# Fitting a nanobody to a CdiI immunity protein

A protein surface that mixes oily side chains with charged ones poses a chemical problem: a binder must shield the first kind from water without leaving the second short of partners. Here that surface belongs to a bacterial CdiI immunity protein domain-containing protein, and the binder is a 120-residue nanobody.

Target sequence: MSKDTILSKIDSVLLYFHNNSEPMAKTIYDKYFKLKSCIENDNLKYNLINGSVRAYLDAFNDWDNPILGTMGELEKNVALMIESNS

Starting nanobody: QVQLVETGGGLVQAGGSLRLSCAASGNSFSSYNMGWFRQAPGKQRELVAAIFPSGIIYYADSVKGRFTISRDNTKGSVYLQMNSLKPEDTAVYYCAANRADWDSGSSKYWGRGTQVTVSS

Computed backbone of the complex, before any changes:
């Protein structure tokens, strides 16, 4: 997955969780926001979003959220991006 | 359309093990989030374990370390290995399939369920 595609998918997650006042949703938004900044500044050192699907499901127990597939894909591809940079 | 059929439920003594199987029929099995839910009498249905197309796996805290979910995309099957069973694991267990897609919305399918009873 290309850097541009990863950034585009991060934007989809940010849009989805924007304006959500639930504390775990805010936490997920903040992690993805920081991840985007780290990628844009070439300062990505660890997978900031690792475990975000699990964190969502622990808090909401709602596996039919349409964004979870995108989040899982990003967790995997960000890990691959970090490995390729090391 | 996806059809889901659960097998492997039954009666087992506490500390015992069971393996649930879910056979999925239909197209595009590999693109679905697959999960196991359970519902005990008088309680709300709860997500027990999920496995996503990416390979990400989720377990509820109450089963973590005791249950293992897996999938076989070639056979179109999902499994739940349940070890160290407790009476509180007694419930009807449901296999579920869901596909979340930004452009087309979600598709959600449920099996009929299989009873698991854990005696003390």
């Amino acid at each position: 997955m290309s850097k541009d595609t990863i950034l585009s998918k991060i934007d989809s997650v940010l849009l989805y969780f924007h304006n959500n006042s639930e504390p775990m949703a805010k936490t997920i938004y903040d992690k993805y926001f920081k991840l985007k900044s780290c990628i844009e500044n070439d300062n990505l050192k660890y997978n900031l979003i690792n475990g975000s699907v699990r964190a969502y499901l622990d808090a909401f127990n709602d596996w039919d959220n349409p964004i979870l597939g995108t989040m899982g894909e990003l967790e995997k591809n960000v890990a691959l991006m970090i490995e390729s940079n090391s | 359309q996806v059809q889901l059929v659960e097998t492997g439920g039954g009666l087992v003594q506490a500390g015992g093990s069971l393996r649930l199987s879910c056979a999925a029929s239909g197209n595009s099995f590999s693109s679905y989030n697959m999960g196991w839910f359970r519902q005990a009498p008088g309680k709300q249905r709860e997500l027990v374990a999920a496995i996503f197309p990416s390979g990400i796996i989720y377990y509820a805290d109450s089963v973590k370390g005791r249950f293992t979910i897996s999938r076989d995309n070639t056979k179109g099957s999902v499994y739940l290995q349940m070890n160290s069973l407790k009476p509180e694991d007694t419930a009807v267990y449901y296999c579920a399939a869901n596909r979340a897609d930004w452009d087309s919305g979600s598709s959600k399918y449920w099996g009929r369920g299989t009873q698991v009873t854990v005696s003390s």

All structures and outcomes here are model predictions, not experimental results. Numbering runs sequentially along each chain, without an antibody scheme.

A script chooses the mutations, all in the nanobody's binding loops (CDR1 to CDR3). Each mutant is compared with the parent sequence, the best design so far, and only a winner's mutations carry forward. The starting nanobody has no reliable pose on the target, so its residues have no contacts to report.

## Mutant 1

Problem: With aspartate in place of Met34, asparagine in place of Ile56 and isoleucine in place of Asp101, is this mutant worse at binding than the parent sequence?

Solution: Yes, it is predicted to be worse. Neither has a dependable pose, so contacts cannot explain why.

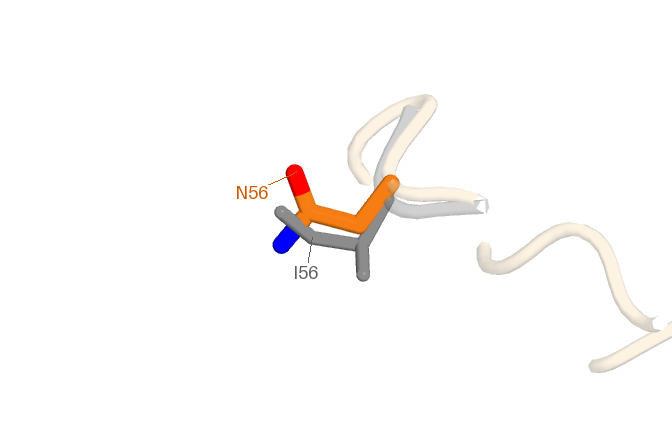
Asparagine (new, orange) in place of Ile56 (old, gray), with the parent overlaid on the new pose and no target residue (otherwise blue) near enough to draw. Throughout, dashed lines are the polar contacts of just the one model drawn; the text follows the consensus of the predictions, so the two can differ.

## Mutant 2

Problem: Are valine in place of Asn33, tryptophan in place of Phe52, arginine in place of Ser54 and lysine in place of Ala100 bad news for binding?

Solution: Yes, predicted binding suffers, and the pose stays uncertain.

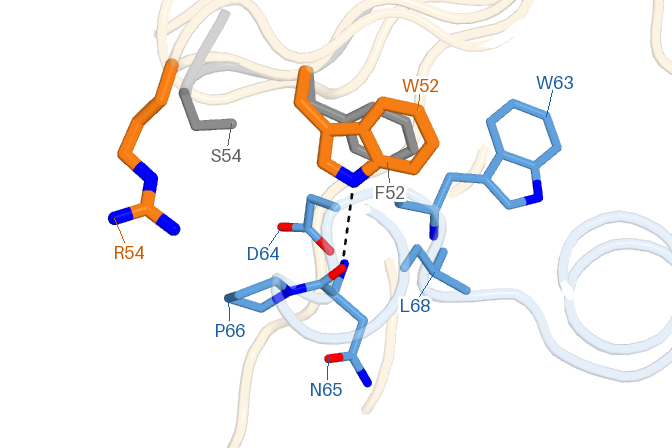
Tryptophan and arginine in place of Phe52 and Ser54, parent overlaid, with target Trp63, Asp64 and Pro66.

## Mutant 3

Problem: Is the nanobody a worse binder with tyrosine in place of Phe52, asparagine in place of Ile56 and tryptophan in place of both Tyr58 and Tyr59?

Solution: Yes, it is expected to bind worse. The bulkier CDR2 finds no convincing fit.

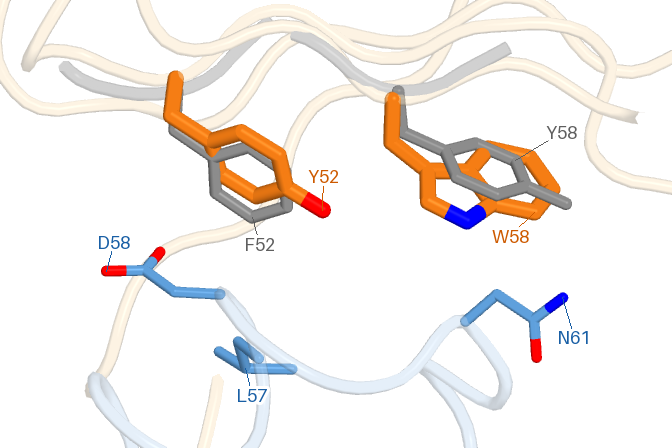
Tyrosine and tryptophan in place of Phe52 and Tyr58, parent overlaid, with target Leu57, Asp58 and Asn61.

## Mutant 4

Problem: Would a mutant with glycine in place of Tyr58, serine in place of Asn98 and alanine in place of Lys108 bind less well?

Solution: Yes, the model says less well. Trimming these side chains leaves the pose unresolved.

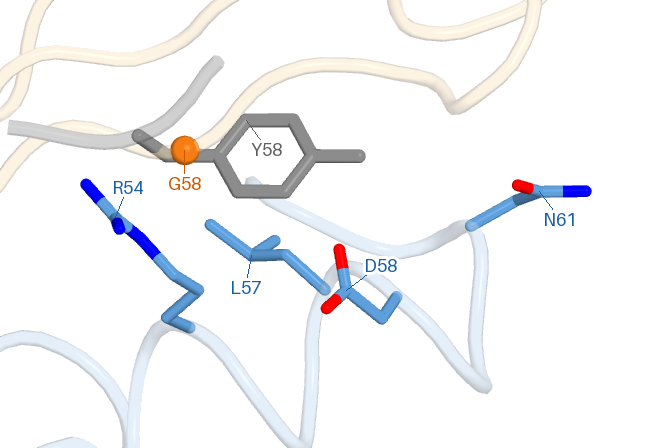
Glycine in place of Tyr58, with target Arg54, Leu57 and Asp58.

## Mutant 5

Problem: Do aspartate in place of Asn33, histidine in place of Gly35 and isoleucine in place of Tyr59 make a better binder?

Solution: No, the prediction is a worse one, with no trustworthy contacts to interpret.

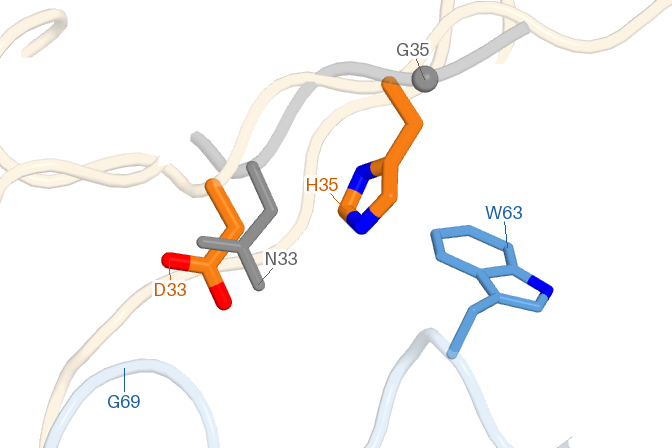
Aspartate and histidine in place of Asn33 and Gly35, with target Trp63 and Gly69.

## Mutant 6

Problem: What do proline in place of Gly35, phenylalanine in place of Tyr58 and alanine in place of Tyr59 do to the strength of the complex?

Solution: They weaken it in the model, and placement remains doubtful.

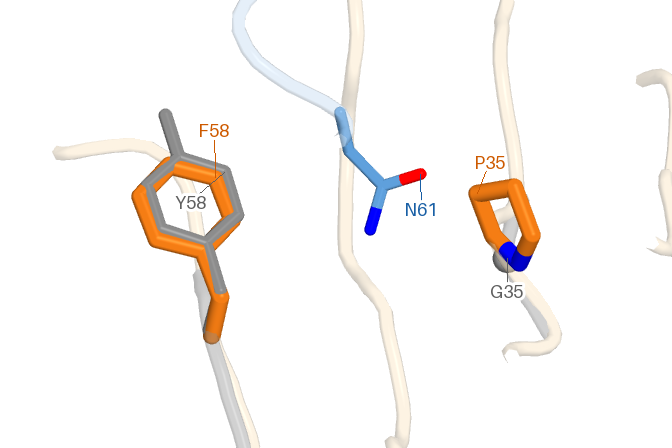
Phenylalanine and proline in place of Tyr58 and Gly35, parent overlaid, with target Asn61.

## Mutant 7

Problem: Is a mutant with valine in place of Ile56, asparagine in place of Tyr58, glycine in place of Ala96 and tyrosine in place of Asn98 worse at binding?

Solution: Yes, it is computed to be worse, again without a clear interface.

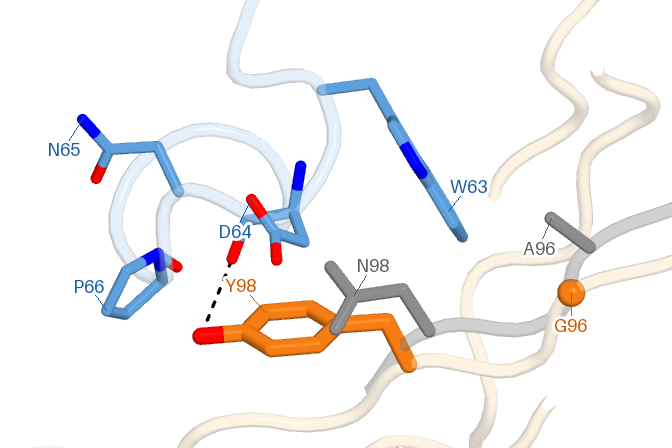
Tyrosine and glycine in place of Asn98 and Ala96, with target Trp63, Asp64 and Pro66.

## Mutant 8

Problem: Do methionine in place of Gly35, phenylalanine in place of Ala96 and glutamate in place of Asp101 spell trouble for binding?

Solution: Yes, modelled binding suffers. The added oily bulk brings no settled pose.

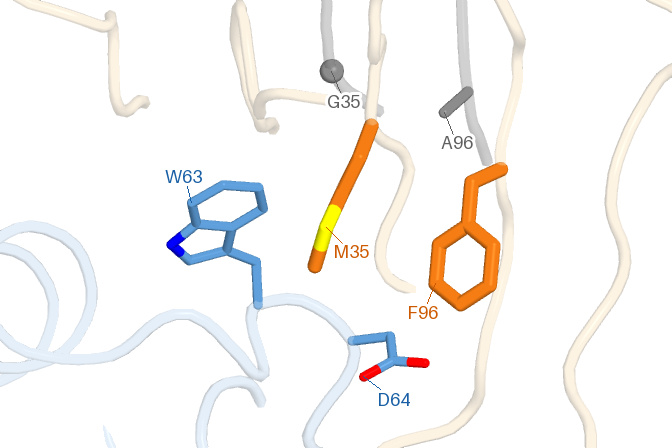
Phenylalanine and methionine in place of Ala96 and Gly35, with target Trp63 and Asp64.

## Mutant 9

Problem: Is this a worse binder with tryptophan in place of Asn33, phenylalanine in place of Tyr58 and glutamate in place of Trp102?

Solution: Yes, it is predicted to bind worse, for reasons its uncertain pose cannot reveal.

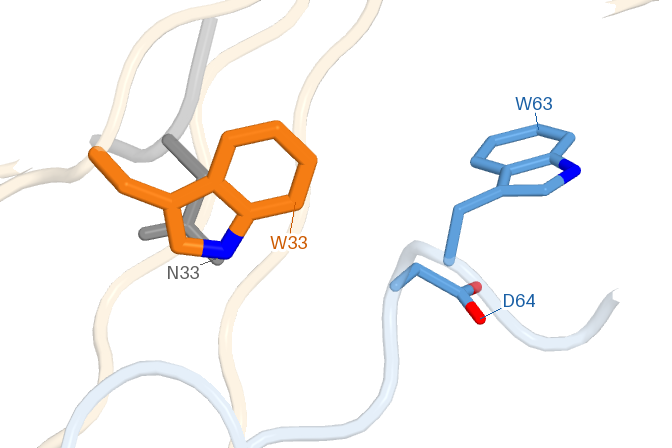
Tryptophan in place of Asn33, with target Trp63 and Asp64.

## Mutant 10

Problem: Would the nanobody bind less well with serine in place of Tyr58, asparagine in place of Tyr59 and tyrosine in place of Asn98?

Solution: Yes, according to the model, which still cannot place it firmly.

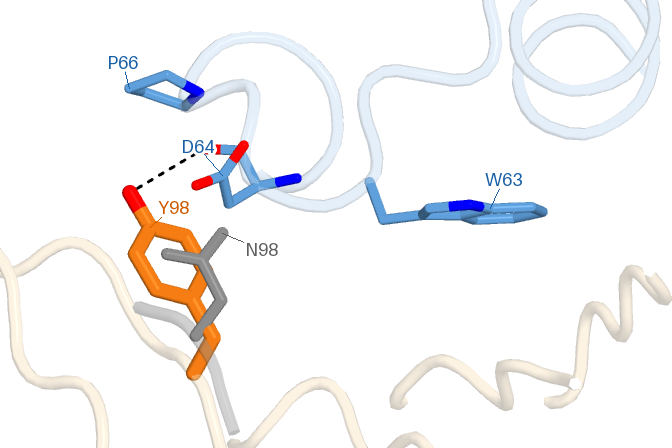
Tyrosine in place of Asn98, with target Trp63, Asp64 and Pro66.

## Mutant 11

Problem: Do leucine in place of Gly35, isoleucine in place of Phe52 and tryptophan in place of Ala97 improve the binder?

Solution: No, they are expected to make it worse, and no definite interface emerges.

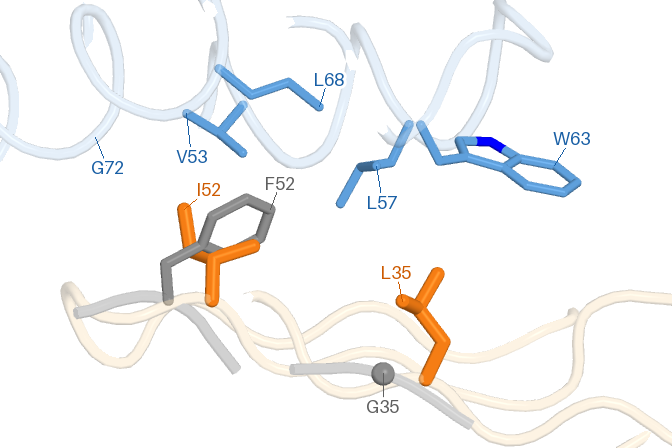
Isoleucine and leucine in place of Phe52 and Gly35, with target Val53, Leu57, Trp63 and Leu68.

## Mutant 12

Problem: What happens to the complex with threonine in place of Ser54, histidine in place of Tyr58, leucine in place of Asn98 and serine in place of Asp101?

Solution: Its computed strength falls, and its geometry stays in doubt.

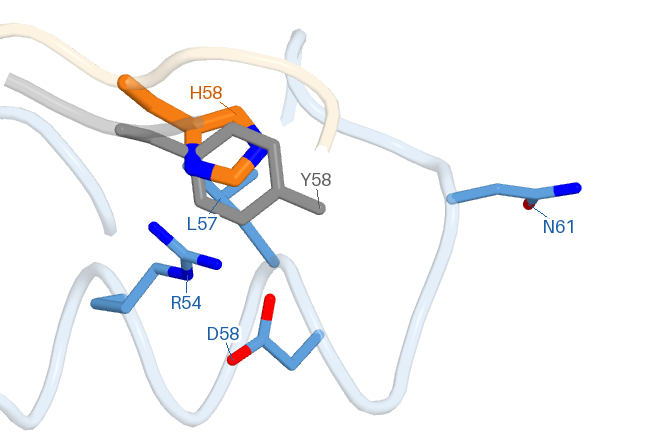
Histidine in place of Tyr58, with target Arg54, Leu57 and Asp58.

## Mutant 13

Problem: Is binding worse with glycine in place of Phe52, asparagine in place of Ser54, serine in place of Ile56 and lysine in place of Tyr58?

Solution: Yes, it is predicted to be. This more polar CDR2 gains no clear foothold.

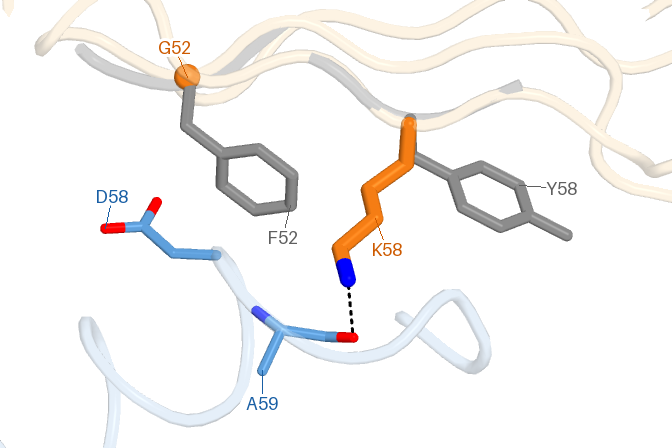
Lysine and glycine in place of Tyr58 and Phe52, parent overlaid, with target Asp58 and Ala59.

## Mutant 14

Problem: Are leucine in place of Gly35, methionine in place of Ser54 and serine in place of both Ala97 and Lys108 bad news?

Solution: Yes, expected binding drops, with no reliable contacts to account for it.

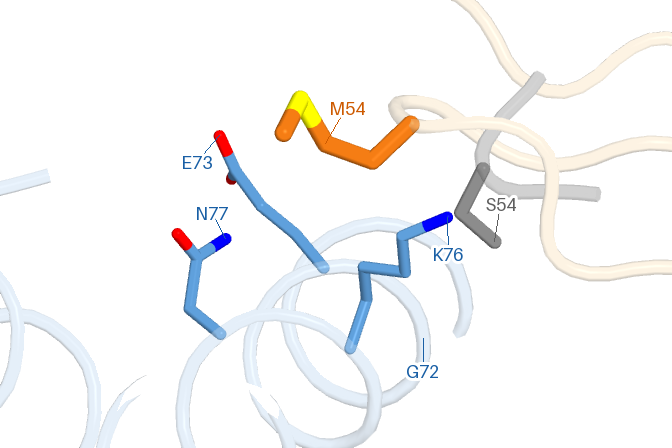
Methionine in place of Ser54, with target Glu73, Lys76 and Asn77.

## Mutant 15

Problem: Is the nanobody a poorer binder with serine in place of Phe52, alanine in place of Tyr59, valine in place of Ala96 and aspartate in place of Asn98?

Solution: Yes, it binds worse in the model, and its pose is tentative.

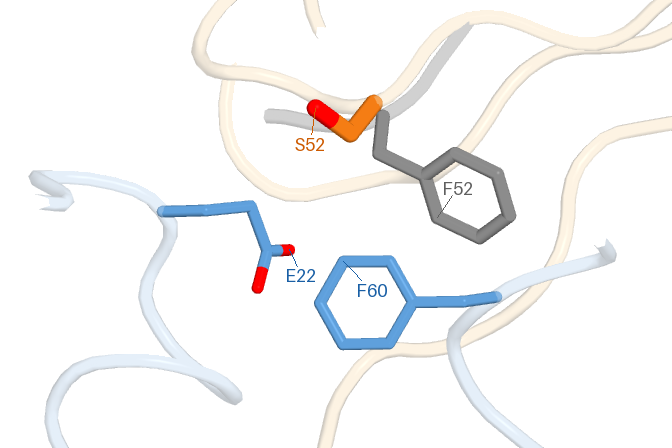
Serine in place of Phe52, parent overlaid, with target Glu22 and Phe60.

## Mutant 16

Problem: Would a mutant with glutamine in place of Gly35, valine in place of Ile56 and proline in place of Ala96 bind less well?

Solution: Yes, weaker binding is predicted, with no secure pose to explain it.

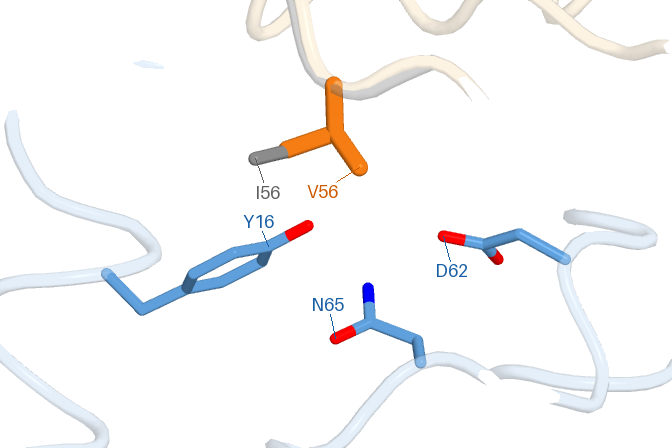
Valine in place of Ile56, parent overlaid, with target Tyr16, Asp62 and Asn65.

## Mutant 17

Problem: Do tryptophan in place of Gly35, leucine in place of Ser54 and aspartate in place of Tyr59 make a better binder?

Solution: Yes, the prediction is a far better one, and it becomes the parent sequence.

The nanobody now has a defined pose. In CDR1, Trp35 rests against the target's hydrophobic Leu57 and Trp63. In CDR2, Leu54 lies against Glu73 and Lys76 on a target helix, plausibly using the carbon stems beneath their charged tips. The binder's Asp59 forms a salt bridge and a backbone hydrogen bond with target Arg54.

Nonpolar packing combined with a matched charge pair probably fixes the orientation, but the mutations arrive together and none can claim the gain alone.

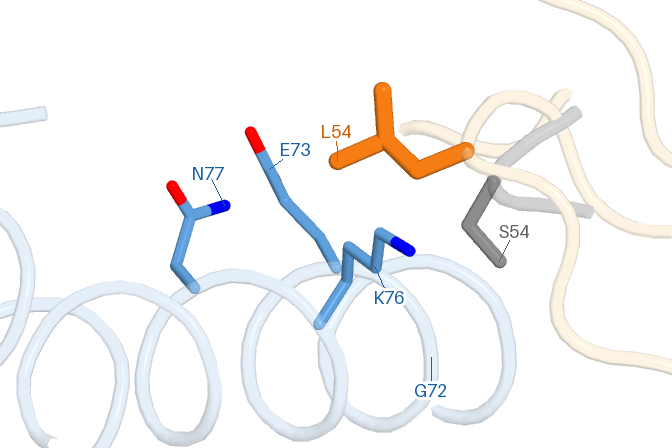
Leucine in place of Ser54, with target Gly72, Glu73, Lys76 and Asn77.

## Mutant 18

Problem: This mutant has histidine in place of Leu54 and, in CDR3, glutamine in place of both Trp102 and Ser106. In the parent, Leu54 touches target Glu73 and Lys76, Trp102 nestles against target Tyr16, Pro66 and Ile67, and Ser106 makes no lasting contact. What does this do to the strength of the complex?

Solution: It weakens the modelled complex, so the parent sequence stays.

His54 keeps leucine's neighbours, and Gln106 remains unengaged. Gln102 hydrogen-bonds to target Thr70 but gives up the tryptophan's packing, while the binder's Phe52 loses touch with target Gly69. A likely explanation is that a hydrogen bond poorly repays uncovering a hydrophobic patch, although the other mutations may contribute.

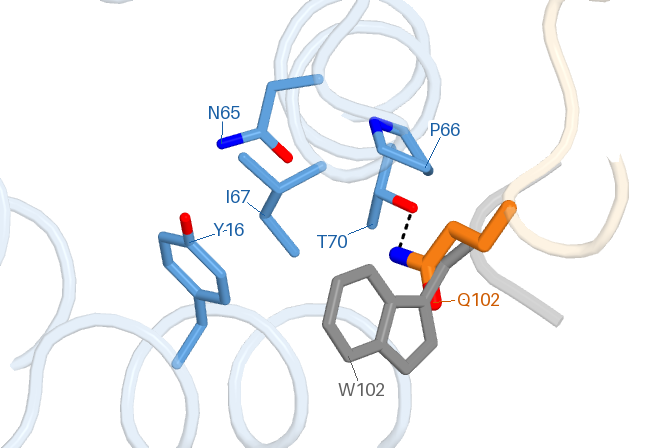
Glutamine in place of Trp102, with target Tyr16, Pro66, Ile67 and Thr70.

## Mutant 19

Problem: This mutant has arginine in place of Asn33, glycine in place of Trp35, valine in place of Ile56 and threonine in place of Lys108. In the parent, Asn33 only grazes target Gly69, Trp35 meets target Leu57 and Trp63, and Ile56 sits on target Val53, Gly72 and Glu75. Lys108, in CDR3, lies against target Trp63 and Asp64, forming a salt bridge with the latter. Is the mutant worse at binding?

Solution: No, it is predicted to be better, and all four mutations are kept.

Arg33 hydrogen-bonds to the backbone of target Trp63 and Asn65 while lying along that loop's Trp63 and Asp64. Val56 keeps isoleucine's partners and adds target Lys76. Gly35 and Thr108 merely brush the loop, and the salt bridge to target Asp64 is gone.

Elsewhere in the binder, Phe52 trades target Gly69 for Leu57, Ala96 gains contact with target Trp63 as Trp110 loses it, and Asn98 loses a hydrogen bond to the backbone of target Asp64. Framework Asp61 comes near the like-charged target Asp58.

Arginine's long reach and hydrogen-bond donors may suit the loop's backbone well enough to outweigh these losses, but no mutant tests it alone.

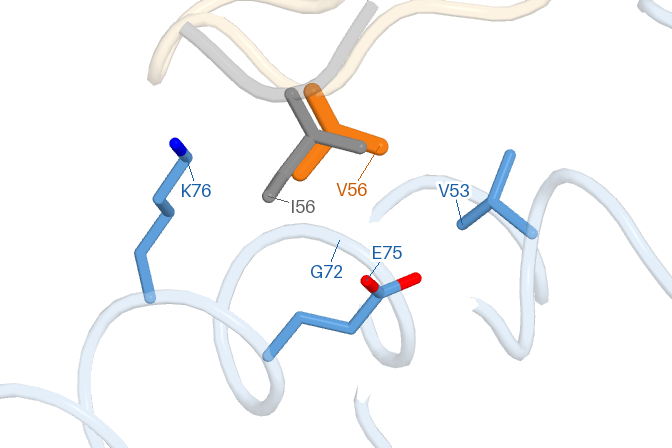
Valine in place of Ile56, with target Val53, Gly72, Glu75 and Lys76.

## What this target wants

Mutant 19 is the best design overall, with a confidently modelled interface and far better predicted binding than the start. It differs from the starting nanobody at Arg33, Leu54, Val56, Asp59 and Thr108.

Final sequence: QVQLVETGGGLVQAGGSLRLSCAASGNSFSSYRMGWFRQAPGKQRELVAAIFPLGVIYDADSVKGRFTISRDNTKGSVYLQMNSLKPEDTAVYYCAANRADWDSGSSTYWGRGTQVTVSS

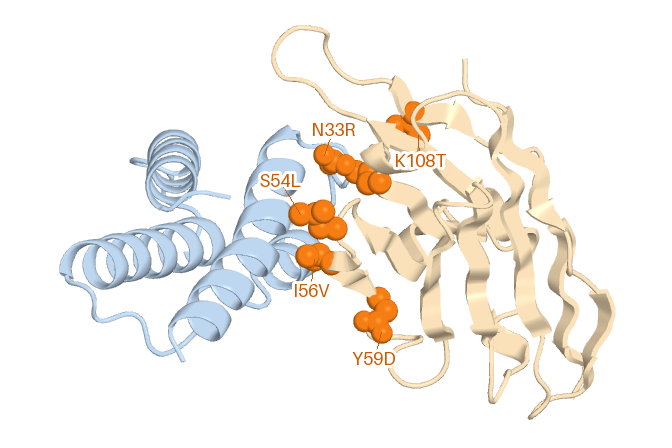
The final complex, with the target pale blue, the binder pale orange and side chains that differ from the start as orange spheres.

On the target's helices, the predictions favor a largely hydrophobic CDR2. Aromatic Phe52 covers target Val53, Leu57 and Leu68, and Tyr58 lies against target Arg54 and Leu57. Aliphatic Leu54 and Val56 follow the target helix from Gly72 to Lys76, while an acidic side chain at binder position 59 pairs with target Arg54.

Around the target's Trp63 loop, they favor a long hydrogen-bond donor at binder position 33, with framework Phe37 and CDR3's Ala96 and Asn98 gathered against that tryptophan. A broad aromatic at binder position 102 covers target Tyr16, Pro66 and Ile67. Bulk at binder position 35 appears dispensable, at least alongside the other final mutations.

Because every mutant changes several residues, these roles are inferences. The predictions argue against a smaller, polar side chain at binder position 102, and against adding oily bulk indiscriminately. Like-charge pairings are probably also best avoided, though two are tolerated here and their removal is untested: binder Asp61 near target Asp58, and binder Lys64 near target Arg54.